# Mutations at the interface of a minibinder and a C1q domain

The binder covered a largely hydrophobic surface on a C1q domain-containing protein from Euacanthomorphacea. There, an N-terminal loop bearing two consecutive phenylalanines lay beside several strands, with basic residues at the rim. All structures and outcomes described here were predicted computationally, and binding was never measured.

Target sequence: MRKGNIPVLLAPMFFSLTVKKVAFSASLLASGDRLIGPFNTHTTIVYKYVATNIGNAYNPNTGFFTAPVRGVYHFEIHIGTFGHASYPTGATIVKNEQPVFSAYELQPSGYGSSGTGVTLLLEVGDVVFVRFGPNSRIYDNQNRHNTFSGHLIFTM

Starting binder, an 89-residue helical design: MTAIERAAAELMEFLEFLLRRGFRPFSDPEERERVLRRIEKNLGFLKYLRKNAKKVKEAYGVTDEEFEENVRGKEFVLLEFYERYKAQQ

Predicted starting complex, target first:
Amino acid sequence: MRKGNIPVLLAPMFFSLTVKKVAFSASLLASGDRLIGPFNTHTTIVYKYVATNIGNAYNPNTGFFTAPVRGVYHFEIHIGTFGHASYPTGATIVKNEQPVFSAYELQPSGYGSSGTGVTLLLEVGDVVFVRFGPNSRIYDNQNRHNTFSGHLIFTM
Amino acid sequence: MTAIERAAAELMEFLEFLLRRGFRPFSDPEERERVLRRIEKNLGFLKYLRKNAKKVKEAYGVTDEEFEENVRGKEFVLLEFYERYKAQQ
Repeated sequence: MRKGNIPVLLAPMFFSLTVKKVAFSASLLASGDRLIGPFNTHTTIVYKYVATNIGNAYNPNTGFFTAPVRGVYHFEIHIGTFGHASYPTGATIVKNEQPVFSAYELQPSGYGSSGTGVTLLLEVGDVVFVRFGPNSRIYDNQNRHNTFSGHLIFTM
Repeated sequence: MTAIERAAAELMEFLEFLLRRGFRPFSDPEERERVLRRIEKNLGFLKYLRKNAKKVKEAYGVTDEEFEENVRGKEFVLLEFYERYKAQQ
């Protein structure tokens, strides 16, 4: 008699019997100083320097985070670059095919920074990545001003 | 089925509702108020779990880390939605 009987699933659904640890922090450039862009079209940003990648869910060859378990995840991006009168810097967190939130900066000169974050329910195999807007450019250096990070909050 | 297990299942379903809805504004103020009260009720349930932590961990065979991470994570999400929806008017 299992109809309407959720309790047999409680422990694995509400209290993970093994705490799954999934977390990554990555920044744009593997090394050195570089200006990236502008491009004529939306371009996947591949964050090449991996500071942490617990659970190995972030792939620095593709720029994709792939959810290994169904759960609630938090993601953040931060952008920082020298200003330019004609070229903004815009980066968007994308879930599979769906843009979610963007960080955007446009200043004619000086140094500008922006960031955004989002909390998402992901299914196993869902992909989260960052997309560079058309006509955007990003300058980065050894101080690693441009970052993408995320972590699992709890399984669902 | 215990009351704890029923409340936990209801919270999991409610969290899925919130996360699928996202931060869209409510068009009906009475619906917004009902959802805010439901968040408060579920925060109360998490507080109850913390108050009874030893008993709950023993009953379900969970470690201190498993208990804390799961309860804190759900509390974080509920508080985020509460503040976002409350700020909408």

## The phenylalanine loop and its surroundings

Round 1 introduced Asn70Met + Lys74Ile in binder helix 3. Asn70 had rested on target Phe15, while Lys74 touched target Phe14 and Phe154 and hydrogen-bonded to the Phe14 backbone. The variant ranked worse than the starting design. It could not be placed reliably on the target, perhaps partly because isoleucine cannot supply that side-chain hydrogen bond.

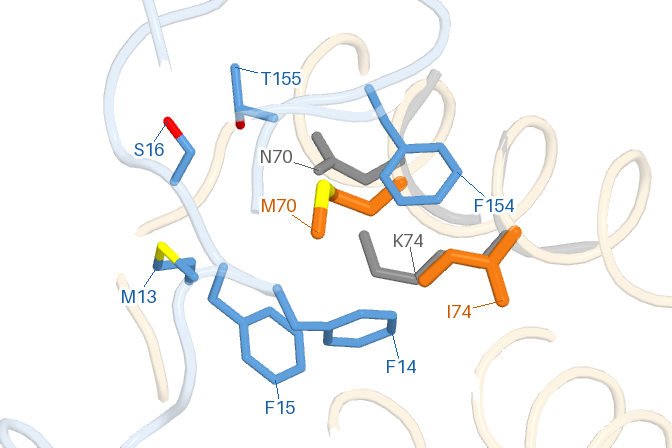
Asn70Met + Lys74Ile near target Met13 to Ser16, Phe154 and Thr155, with old side chains gray, new ones orange and target residues blue. Here and below, any dashes link polar atoms that lie close in one sampled model; the discussion ignores those that don't recur across predictions.

In round 2, Met12Ile altered a helix 1 residue lying against target Phe14 and Met156. This was expected to reduce affinity. No dependable bound structure emerged; the shorter, β-branched isoleucine may have lacked the reach to span both partners.

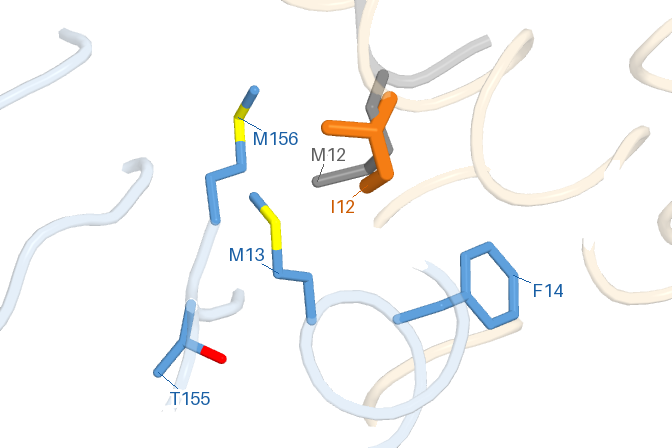
Met12Ile beside target Met13, Phe14, Thr155 and Met156.

Round 3 combined Leu46Lys + Leu49Val in helix 2, where Leu46 grazed target Phe14 and Leu49 packed against it. The pair underperformed in silico. Its binding geometry was uncertain, although reduced hydrophobic cover for the ring was a plausible cause.

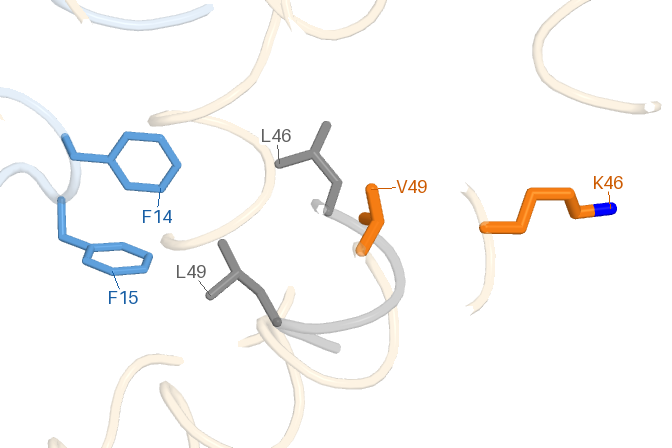
Leu46Lys + Leu49Val, superposed on the earlier pose, near target Phe14 and Phe15.

Leu49Glu + Glu80Gln, in round 4, changed the same Phe14 partner along with a helix 3 glutamate that brushed target Thr119. The result was a predicted loss, with no well-defined complex. A carboxylate beside the aromatic ring was probably costly, but its effect was not isolated.

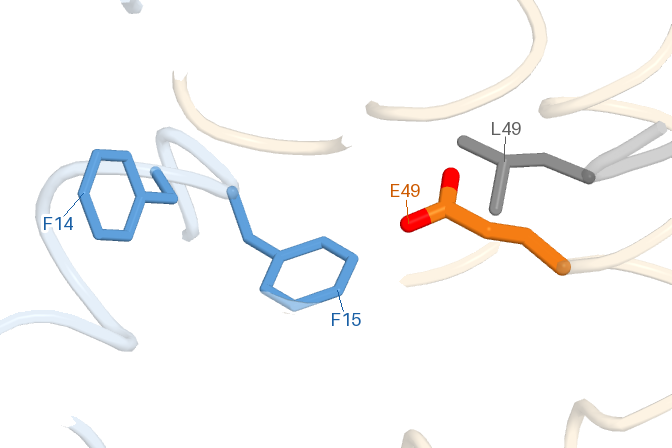
Leu49Glu beside target Phe14 and Phe15.

Round 5 tested Glu5Val + Glu65Lys. Glu5 in helix 1 had touched target Leu10, and Glu65 in helix 3 had contacted target Val19 and formed a salt bridge with Lys21. The ranking was essentially unchanged, so the starting design remained the running best. Val5 kept the Leu10 contact, whereas Lys65 only skimmed target Leu17. Binder Glu66 left target Ser16 and Val19, and binder Phe23 reached target Phe101. The salt bridge appeared either dispensable or compensated.

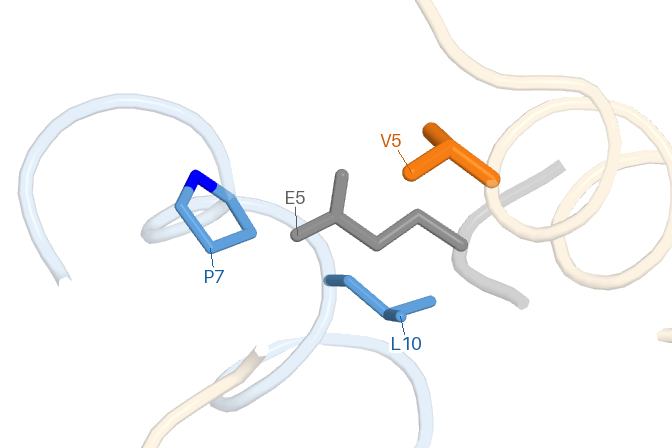
Glu5Val near target Pro7 and Leu10.

In round 6, Asn70Tyr + Val77Ile enlarged the helix 3 residues touching target Phe15 and Phe154, respectively. The variant was predicted to bind worse. Its placement was too uncertain to assign contacts, leaving crowding as only a possible explanation.

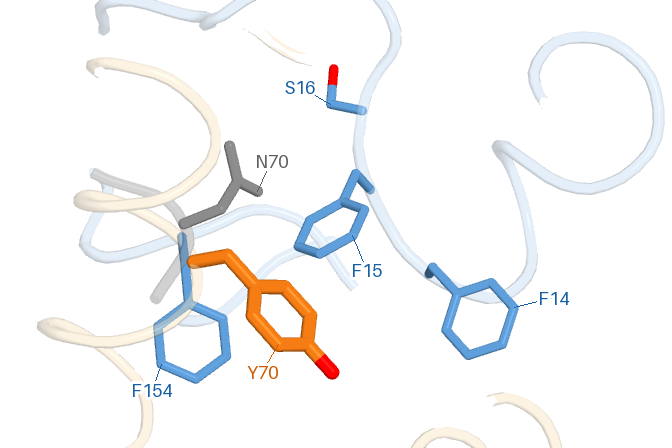
Asn70Tyr beside target Phe14, Phe15, Ser16 and Phe154.

## The strands around target Thr119

Round 7 made Phe23Tyr alone, at a binder loop position with no consistent target contact. It produced a large predicted gain and became the running best. Tyr23 lay against target Phe101 and Val118 and hydrogen-bonded to the Thr119 backbone. Binder Leu19 also reached target Thr119, and binder Arg84 bonded to the backbone of target Gly117. Because only a hydroxyl was added, its hydrogen bond probably anchored the ring and helped settle nearby side chains onto the strand.

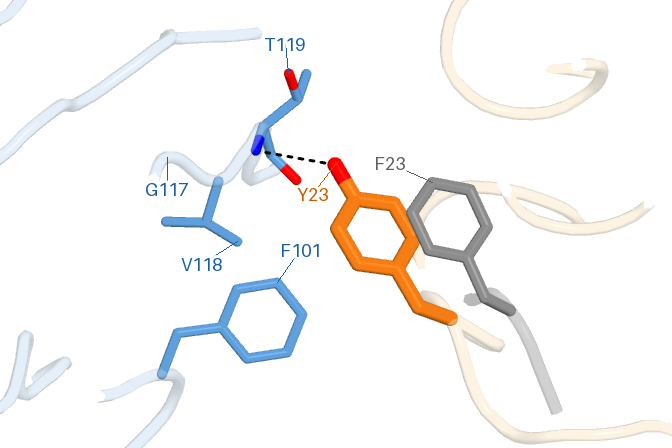
Phe23Tyr with target Phe101, Gly117, Val118 and Thr119.

Met12Trp + Glu80Arg followed in round 8. Met12 had contacted target Phe14 and Met156, and Glu80 by then hydrogen-bonded to target Thr119. The pair outperformed the running best in silico and was carried forward. Trp12 retained both partners, and Arg80 bonded to the backbone of target Gly117. Binder Leu19 moved from target Thr119 to Met156, while binder Phe45 lost target Phe14. The broad indole, the long arginine or both could have been responsible.

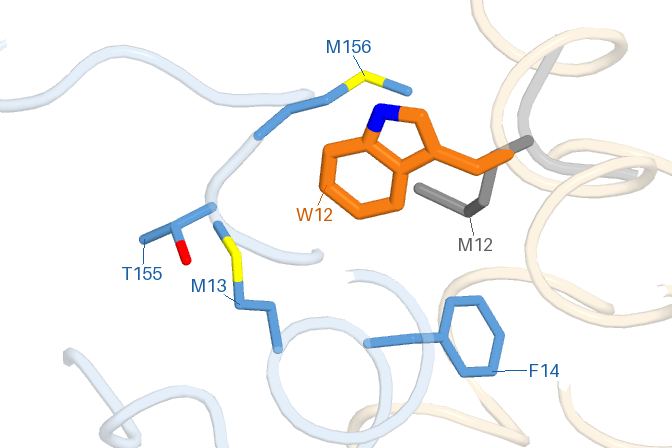
Met12Trp beside target Met13, Phe14, Thr155 and Met156.

## The junction of the loop with target Phe154

Round 9 introduced Leu11Arg + Lys74Phe. Leu11 in helix 1 had packed against target Phe14, and Lys74 against both Phe14 and Phe154. The variant ranked far worse. Arg11 found no stable partner and Phe74 merely grazed the two rings, despite added contacts from binder Glu5 and Tyr60 to target Leu10 and from binder Leu15 to target Phe154. Charge may have been unsuitable at position 11, and a rigid ring may have fitted less well than lysine's flexible chain.

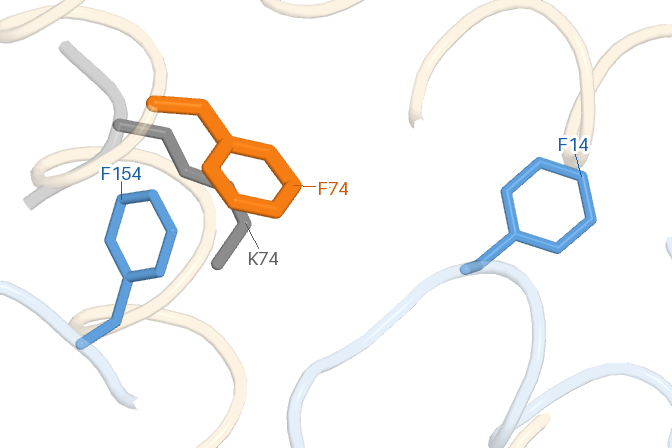
Lys74Phe near target Phe14 and Phe154.

In round 10, Gly73Ser + Lys74Met replaced the same lysine and its neighbor, which lightly touched target Ile153 and Phe154. A predicted loss followed. Ser73 met Phe154, but Met74 held only Phe14, and binder Glu65 lost its salt bridge to target Lys21. New contacts from binder Trp12 to target Phe154 and binder Asn70 to target Phe14 evidently did not compensate. Lysine seemed better able to span both rings, although it was never mutated alone.

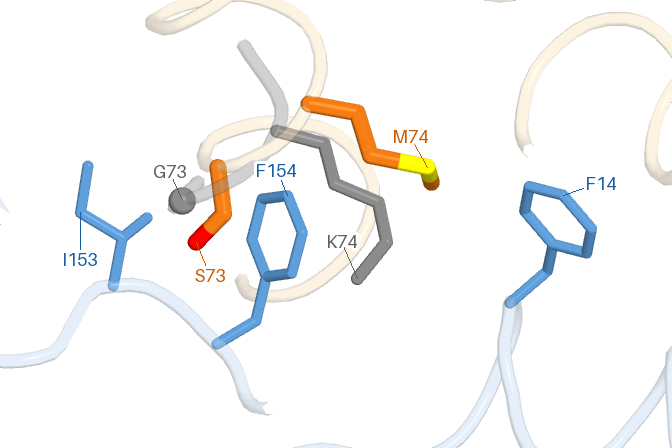
Gly73Ser + Lys74Met with target Phe14, Ile153 and Phe154.

Round 11 paired Val62Leu + Glu69His. Val62, in the loop before helix 3, had touched target Phe15; Glu69, within that helix, had contacted target Val19 and formed a salt bridge with Lys21. The combination was expected to enhance affinity and became the running best. Leu62 stayed on Phe15, while His69 gave up the salt bridge and lay against target Val19 and Phe154. Fuller packing may have outweighed a rim ion pair, though the two mutations' shares were unresolved.

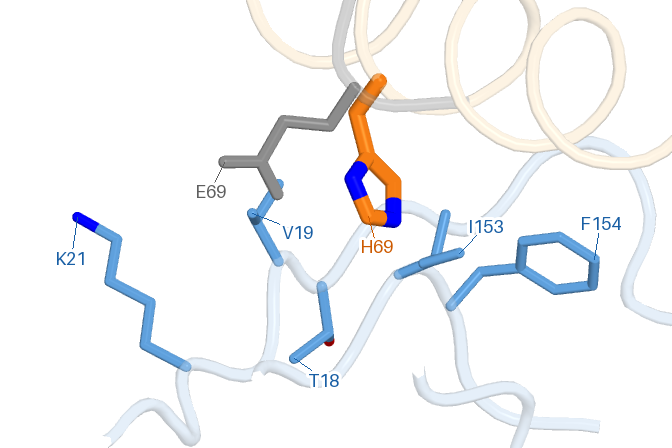
Glu69His among target Thr18, Val19, Lys21, Ile153 and Phe154.

Ala8Gln + Leu62Val, in round 12, enlarged a helix 1 residue facing target Phe14 and restored valine opposite target Phe15. This design underperformed in silico. Gln8 touched both rings, but Val62 only brushed target Phe15 and Leu17. Binder Phe67 and Asn70 gained target Phe15 and Phe14, respectively, while His69 lost target Phe154. Added bulk at one position and reduced bulk at the other may have disturbed the fit.

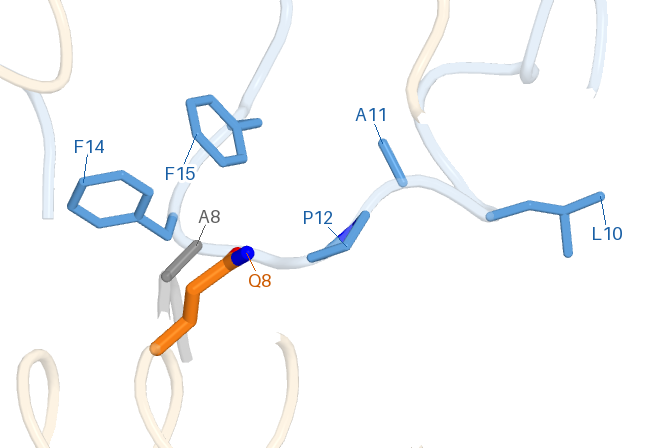
Ala8Gln near target Leu10, Ala11, Pro12, Phe14 and Phe15.

Round 13 tested Leu15Tyr in helix 1, where the leucine by then made only glancing contact with target Phe154 and Met156. The mutant was predicted to bind worse. Tyr15 packed against Phe154 and binder Val77 reached target Ile153, but binder His69 again lost Phe154. The tyrosine may have gained its contact at the histidine's expense.

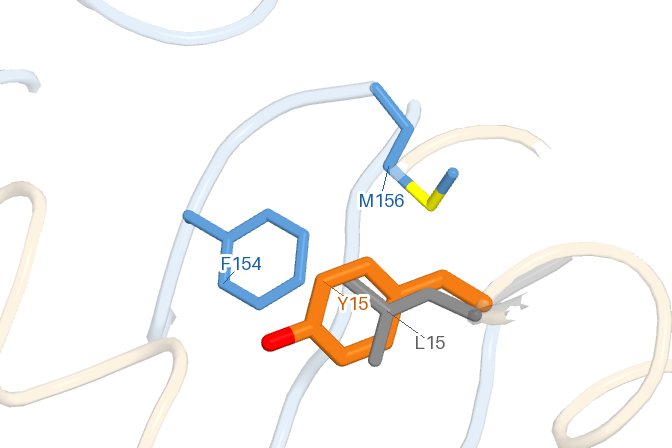
Leu15Tyr beside target Phe154 and Met156.

## The flanks at target Pro7 and Gly117

In round 14, Ala9Leu + Tyr60Trp changed a helix 1 alanine without a regular partner and a helix 2 tyrosine touching target Pro7 and Phe15. The pair ranked worse. Leu9 reached target Phe14 and binder His69 bonded to the backbone of target Ile153, but Trp60 kept only Phe15. Binder Leu11, Trp12 and Val56 lost target Phe14, Met13 and Phe15, respectively, suggesting that the larger side chains displaced existing packing.

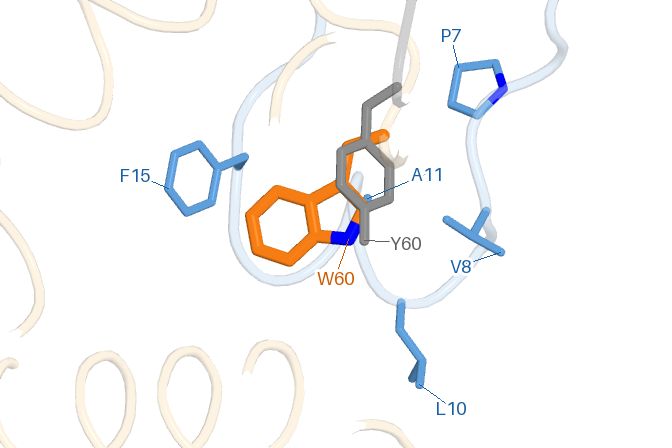
Tyr60Trp with target Pro7, Val8, Leu10, Ala11 and Phe15.

Round 15 introduced Arg80Val + Arg84Tyr in helix 3. Both arginines had hydrogen-bonded to the backbone of target Gly117; Arg80 also lay against target His74 and Gly117, and Arg84 against target Phe101. The predicted loss was large. Neither replacement held a contact, the binder shifted, and its His69 left target Phe154. Together, the long hydrogen-bond donors had probably secured this end of the helix.

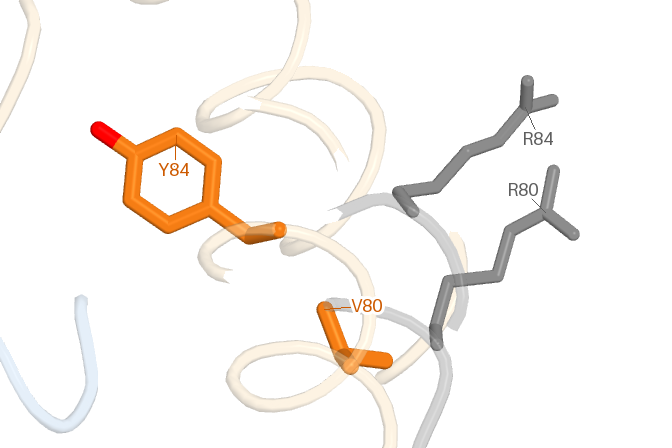
Arg80Val + Arg84Tyr, with the earlier binder superposed on the new pose and no target residue near enough to draw.

## The interface as a whole

The best design came from round 11 and carried Met12Trp + Phe23Tyr + Val62Leu + Glu69His + Glu80Arg. It ranked far better than the start, and its interface was predicted with confidence.

Final sequence: MTAIERAAAELWEFLEFLLRRGYRPFSDPEERERVLRRIEKNLGFLKYLRKNAKKVKEAYGLTDEEFEHNVRGKEFVLLRFYERYKAQQ

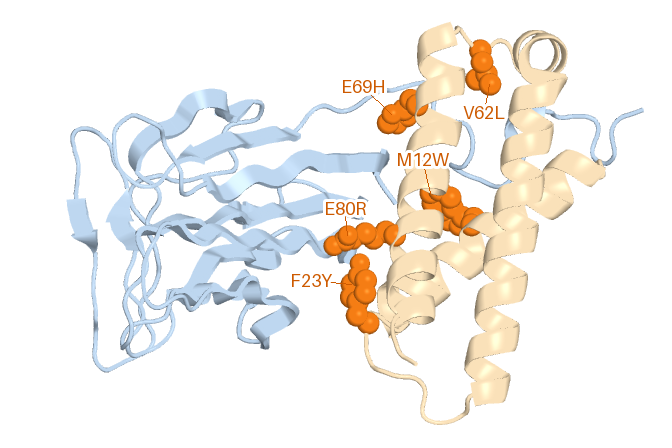
The whole final complex, with the target pale blue, the binder pale orange and side chains differing from the start as orange spheres.

The predictions favored a binder that enclosed target Phe14, Phe15 and Phe154 while hydrogen-bonding to the strand backbone at target Gly117 and Thr119. The clearest preference was for tyrosine at binder position 23, supplying both a ring and a hydroxyl. Paired mutations supported long donors at binder positions 80 and 84, tryptophan at 12, leucines at 11, 49 and 62, and histidine at 69, with Asn70 and the flexible Lys74 retained. The rim salt bridges to target Lys21 appeared less important.

The predictions disfavored isoleucine at binder position 12 and tyrosine at 15. Less certainly, because these changes came in pairs, they also disfavored charge at 11 or 49 and extra bulk at 8, 9, 60, 70 or 77. Around the target's phenylalanines, they generally favored preserving the existing fit over adding a contact that displaced others.